Scientist: A tyrosine sits on a helix beside an exposed strand in our target, a TusA family sulfurtransferase from Clostridium.

The target sequence is MSYYKMNIIGRINLSDYSNIHDYMEIIGPEDEFTVMMENSNEEDIQVLCNMLQTEKFNILEKGGSENGWLFIRANKKK

The starting minibinder is SLSPAEKLQIFANKVADEINKNHGADIKVIVKDDSKEFTFTKVPGISKAVKDLIRDFFREVMLLLKKIDQ

Backbone model:
Amino acid sequence: MSYYKMNIIGRINLSDYSNIHDYMEIIGPEDEFTVMMENSNEEDIQVLCNMLQTEKFNILEKGGSENGWLFIRANKKK
Amino acid sequence: SLSPAEKLQIFANKVADEINKNHGADIKVIVKDDSKEFTFTKVPGISKAVKDLIRDFFREVMLLLKKIDQ
């Protein structure tokens, strides 16, 4: 069981979501994975959350600071 | 002597530096105690082939980390 953290500096786009999905296929259901995002907003968070949930991931927590640092904590179903 | 995590950090730094230099990327890998961190700074204009190379590198590091955690 491990905690993995990915920091993305810059605005997230569609190819980044695909790459994040590929990383999470390595993460086991007992592991936790956090994506930290700089210069993104809540709309970007929601798009990523929707994509992850469609791909069978659990969103454990999401939040952020007023400085544009946002995070999503997730794990893999199954 | 170096721990397996310290050895992995050295390997990851060397490969990340090479990718950044040769392909104009801006990536970083940090291996800490119970928290493993991967940083990808988006570089405008970076090709899909380079994005795939970075993805494969990060996946390799994650697999090696799982072996260490066994």

How are its variants judged?

Colleague: Structures and outcomes are computed, not measured, with each verdict reflecting a structure predictor's assessment of the interface. Each candidate is built on the best design so far, the incumbent, and compared with it.

Scientist: What does K36V do?

Colleague: Lys36, on the binder's second strand, makes backbone hydrogen bonds with target Tyr3 and Lys5. The substitution is predicted to strengthen binding greatly and is kept. Val36 shows only the Tyr3 bond, so contacts don't explain the gain. Valine's preference for strands may help.

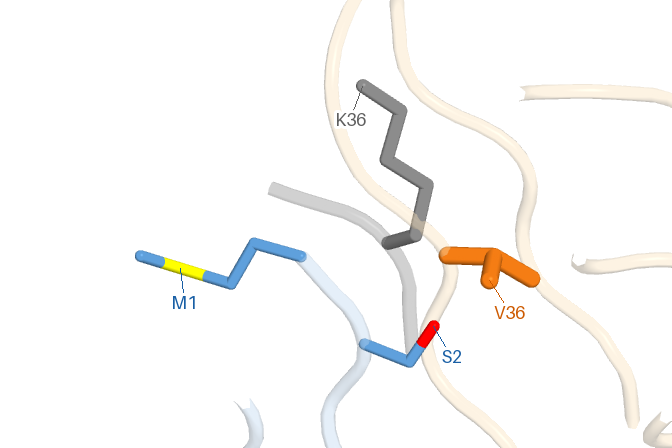
K36V near target Met1 and Ser2, with the old side chain gray, the new one orange and target residues blue. Dashes in these pictures mark polar contacts in a single prediction; the description keeps to bonds found in a majority of the models.

Scientist: And R59K, on the binder's second helix?

Colleague: Arg59 rests against target Ile26. Predicted binding is improved, making this the incumbent. Lys59 touches target Asp22 and Tyr23 as well, which suggests a better fit along the target helix.

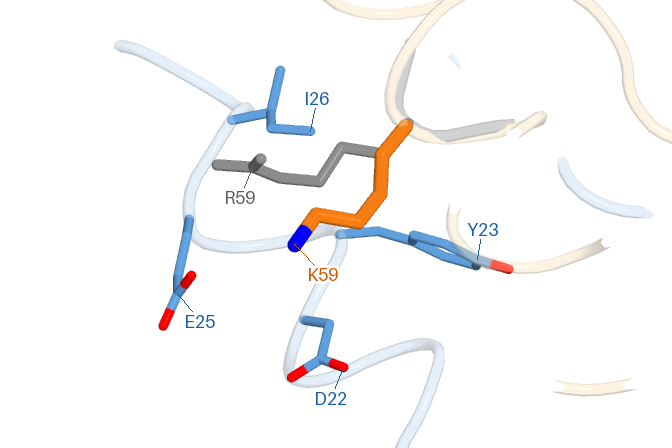
R59K with target Asp22, Tyr23 and Ile26.

Scientist: What about S35F, F40L and K42Y together?

Colleague: On the binder strand, Ser35 touches target Tyr3, and Phe40 pairs its backbone with target Asn7 and Ile9. Lys42, in the following loop, touches target Gly10, hydrogen-bonds to Ile9, Arg11 and Asn13, and forms a salt bridge with Asp16. The candidate scores far below the incumbent. Backbone pairing survives at 40 and 42, and Phe35 adds target Lys5, but Tyr42 trades the salt bridge for a hydrogen bond. That may matter, though the effects are confounded.

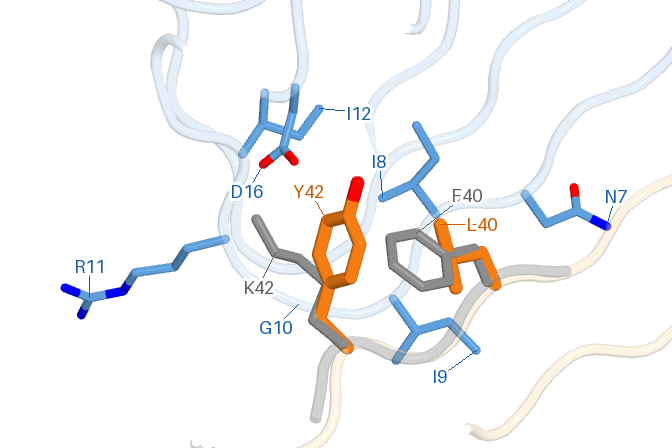
K42Y and F40L with target Asn7, Ile9, Arg11 and Asp16.

Scientist: How does S35M fare?

Colleague: Ser35 lies against target Tyr3. Predicted binding is essentially unchanged, so serine stays. Methionine meets the same ring and apparently adds nothing.

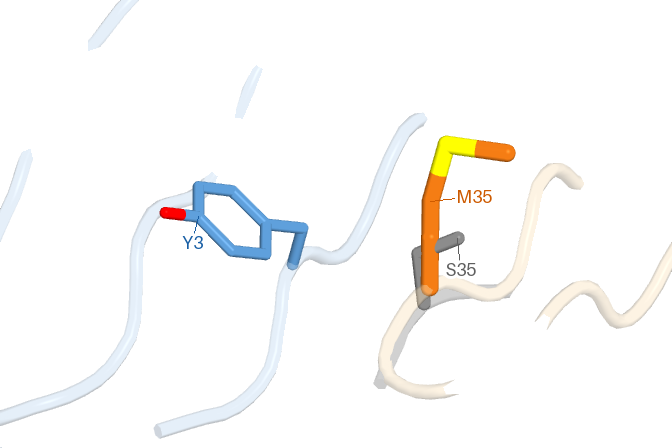
S35M beside target Tyr3.

Scientist: And M62Y?

Colleague: Met62, on the binder helix, nestles among target Tyr4, Tyr23, Ile26 and Ile27. Tyrosine is predicted to weaken binding sharply. It loses Tyr23 and hydrogen-bonds to target Asp31 and the Ile26 and Gly28 backbones. Those polar contacts seem a poor exchange for methionine's flexible, nonpolar fit.

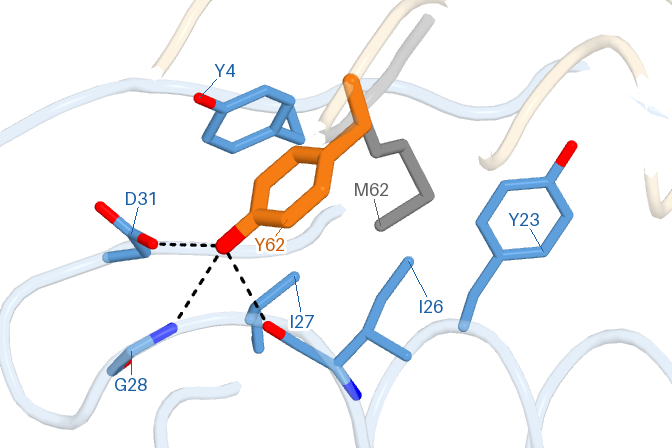
M62Y among target Tyr4, Tyr23, Ile26 and Asp31.

Scientist: What happens with F38V?

Colleague: Phe38 pairs its strand backbone with target Lys5 and Asn7 and leans on Met6. The candidate badly underperforms in silico. The binder docks differently, with Val38 pairing with target Tyr3 and Lys5 and touching Tyr4. The large ring probably helps hold the strands in register.

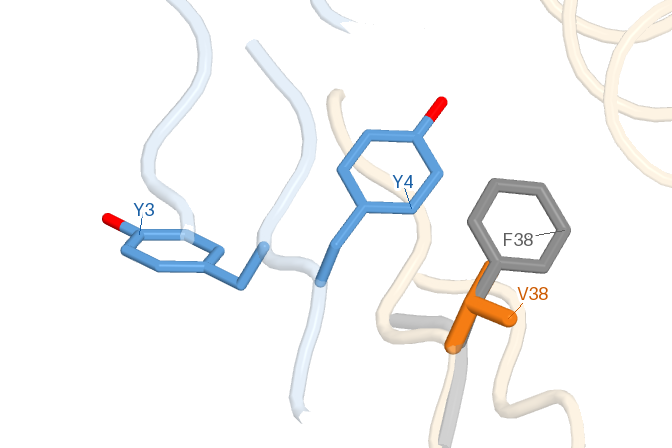
F38V with target Tyr3 and Tyr4.

Scientist: And D34S?

Colleague: Asp34, in the loop before the binder strand, touches target Tyr3 and bonds to its backbone. The candidate scores level with the incumbent, which stays. Serine retains the backbone bond, so the side chain seems to matter little.

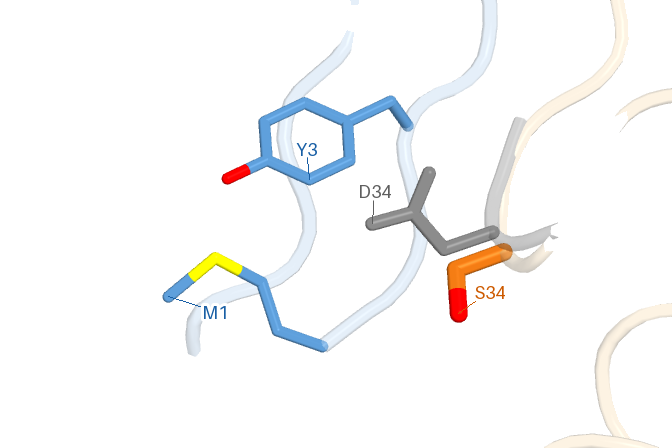
D34S near target Met1 and Tyr3.

Scientist: What about R55L?

Colleague: Arg55, on the binder helix, lies against target Asn19 and Tyr23 and forms a salt bridge with Asp22. Predicted binding is greatly reduced. Leucine keeps Asn19 and Tyr23 but leaves Asp22 without its charge partner, a plausible cost. Binder Phe38 and Phe58 also lose target Met6.

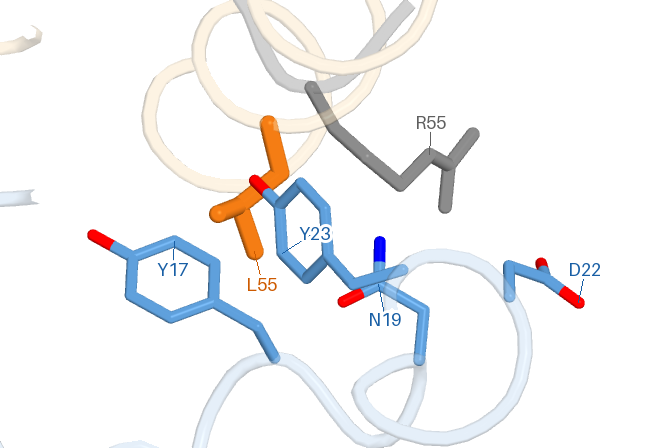
R55L with target Asn19, Asp22 and Tyr23.

Scientist: And K42Y alone?

Colleague: Lys42 engages the target loop and Asp16, as before. The substitution is predicted to diminish binding steeply. Tyr42 retains only target Ile9 and Gly10. Binder Lys51 picks up Asp16, as in the earlier triple, without rescuing either candidate, so a positive charge seems to belong at 42 itself.

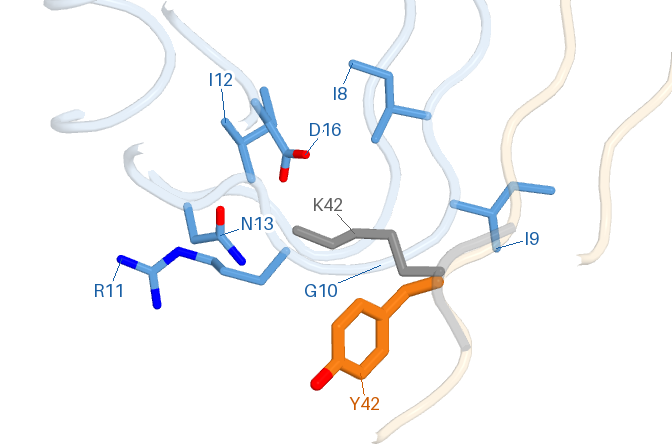
K42Y with target Ile9, Gly10, Asn13 and Asp16.

Scientist: What do D34G, K59R and M62R do together?

Colleague: Asp34 holds target Tyr3, Lys59 spans target Asp22, Tyr23 and Ile26, and Met62 fills the nonpolar patch. Predicted binding is about the same, and none is kept. The binder shifts: Gly34 only grazes target Met1, Arg59 touches just Ile26, and Arg62 forms a salt bridge with target Asp31. New contacts may offset lost ones.

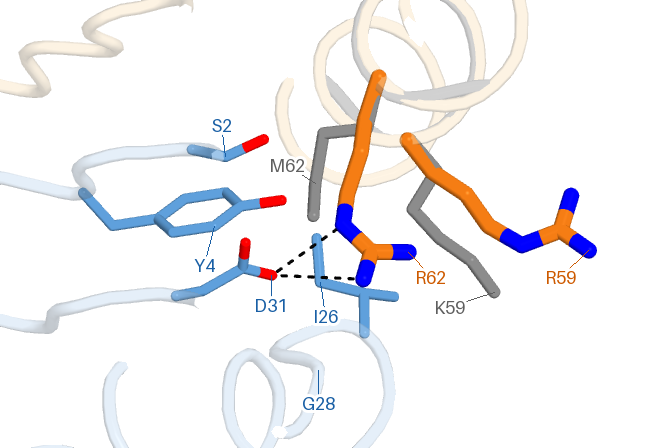
M62R and K59R with target Tyr4, Ile26 and Asp31.

Scientist: And F40H, R55P and L65F?

Colleague: Phe40 pairs with target Asn7 and Ile9, Arg55 bridges to target Asp22, and Leu65, on the binder helix, touches target Tyr4. This candidate outperforms the incumbent in silico and replaces it. His40 keeps the pairing, Pro55 touches target Asn19 and Tyr23, and Phe65 adds target Ser2. Binder Lys59 takes over the Asp22 salt bridge, which may be why losing Arg55 is tolerable here. No single substitution can take the credit.

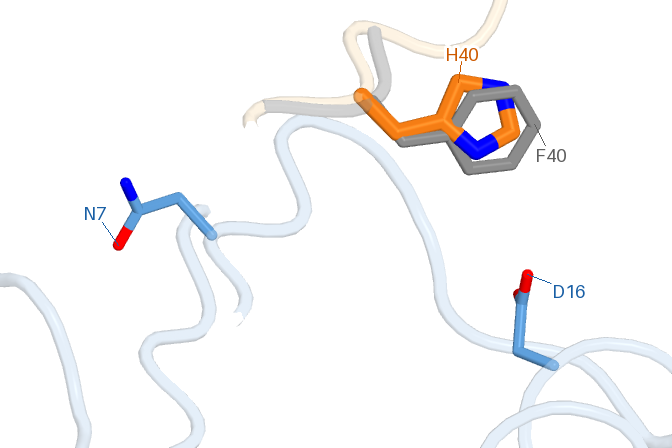
F40H with target Asn7 and Asp16.

Scientist: What does K59R do in this background?

Colleague: Lys59 now bridges to target Asp22 while touching Tyr23 and Ile26. Predicted binding holds steady, so lysine remains. This time arginine keeps all three partners, suggesting that those contacts matter more than which basic residue supplies them.

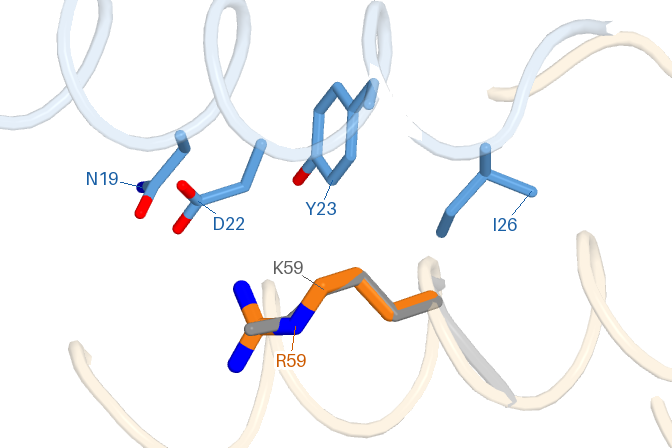
K59R with target Asp22, Tyr23 and Ile26.

Scientist: And S35F alone?

Colleague: Ser35 still touches target Tyr3. The candidate scores about even and is set aside. Phe35 also reaches target Lys5, apparently to no benefit.

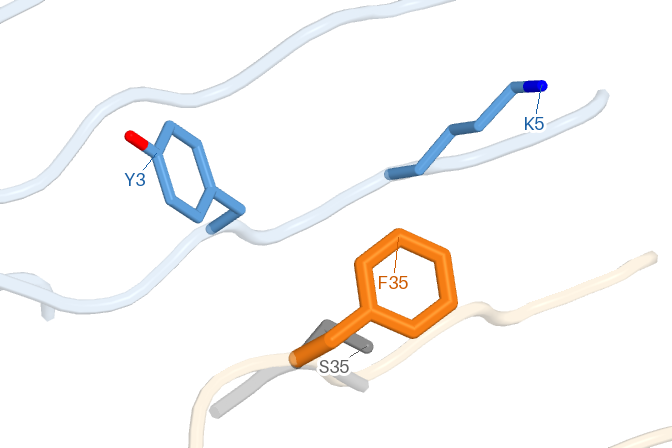
S35F with target Tyr3 and Lys5.

Scientist: How about D34F?

Colleague: Asp34 bonds to the backbone of target Tyr3. Predicted binding is effectively unchanged, and aspartate stays. Phenylalanine preserves that bond, which fits a mainly backbone role.

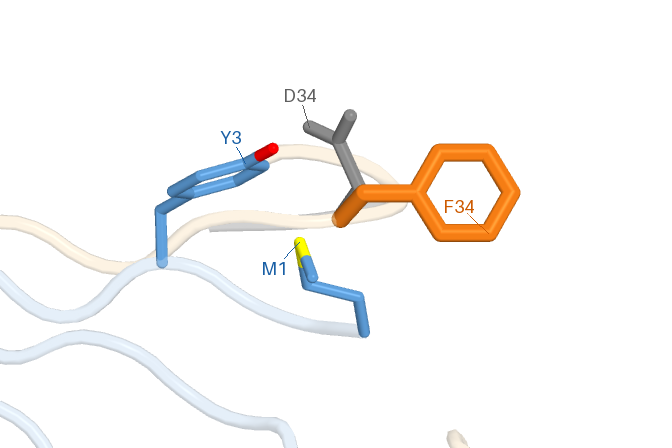
D34F near target Met1 and Tyr3.

Scientist: What about F38Y, F58G and F65Y?

Colleague: Phe38 touches target Met6, Phe58 on the binder helix touches target Met6 and Tyr23, and Phe65 touches target Ser2 and Tyr4. The candidate scores far below the incumbent. No reliable docking emerges, so new contacts can't be read. Glycine removes a ring and may destabilize the helix, but either tyrosine could contribute too.

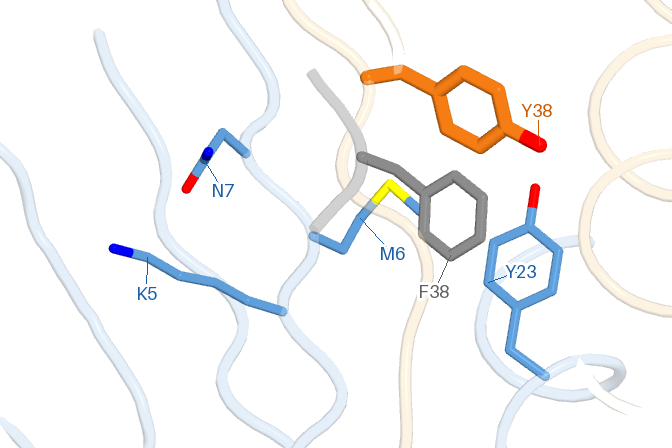
F38Y laid onto the incumbent's pose, with target Lys5, Met6, Asn7 and Tyr23.

Scientist: And M62K?

Colleague: Met62 sits against target Tyr4, Tyr23 and Ile26. Lysine is predicted to weaken binding greatly. It keeps Tyr4 and bonds to the Ile26 backbone but loses Tyr23, while binder Glu37 and Lys59 lose their salt bridges. A charge probably suits this nonpolar patch poorly. Arginine was tolerated only alongside other substitutions, with a shifted pose and a bridge to target Asp31.

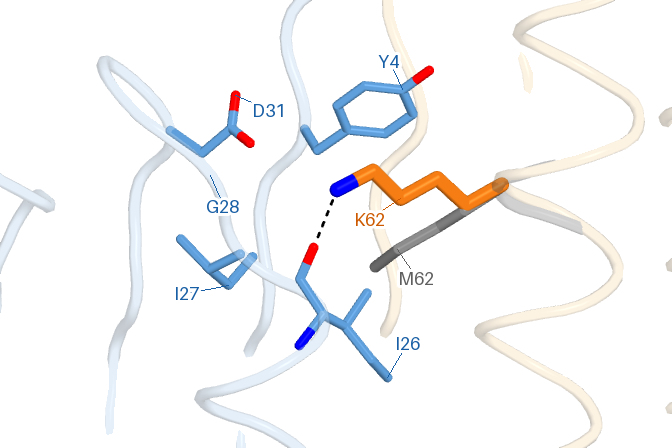
M62K with target Tyr4, Ile26 and Asp31.

Scientist: Which design ranks highest overall?

Colleague: The one carrying K36V, F40H, R55P, R59K and L65F, which scores far above the start and has a confidently predicted interface.

Its sequence is SLSPAEKLQIFANKVADEINKNHGADIKVIVKDDSVEFTHTKVPGISKAVKDLIPDFFKEVMLLFKKIDQ

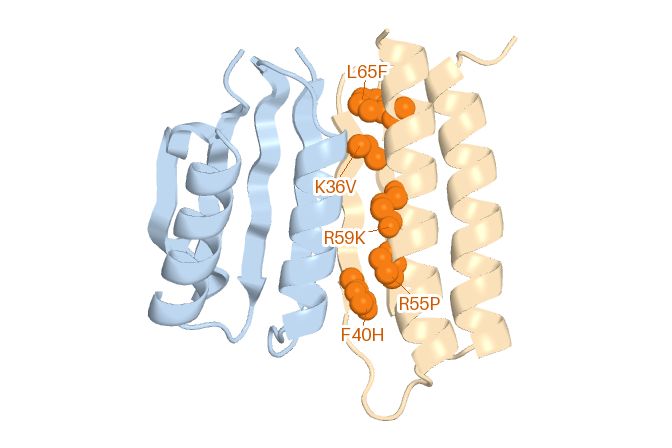
The final complex, with the target pale blue, the binder pale orange and side chains that differ from the start as orange spheres.

Scientist: So what does this target want from a binder?

Colleague: The predictions favor a strand that pairs with the target backbone from Tyr3 to Ile9, with strand-friendly valine at binder position 36 and phenylalanine at 38 against target Met6. Lysine at 42 should follow, reaching target Asp16. Positions 34 and 35 tolerate varied side chains.

On the binder helix, they favor nonpolar Phe58, Met62 and Phe65 over target Tyr4, Met6, Tyr23 and Ile26, though only Met62 was varied alone. They also favor a basic residue at 55 or 59 to pair with target Asp22. They disfavor shrinking 38 to valine, placing tyrosine at 42, swapping Met62 alone for tyrosine or lysine, and leaving target Asp22 unpaired.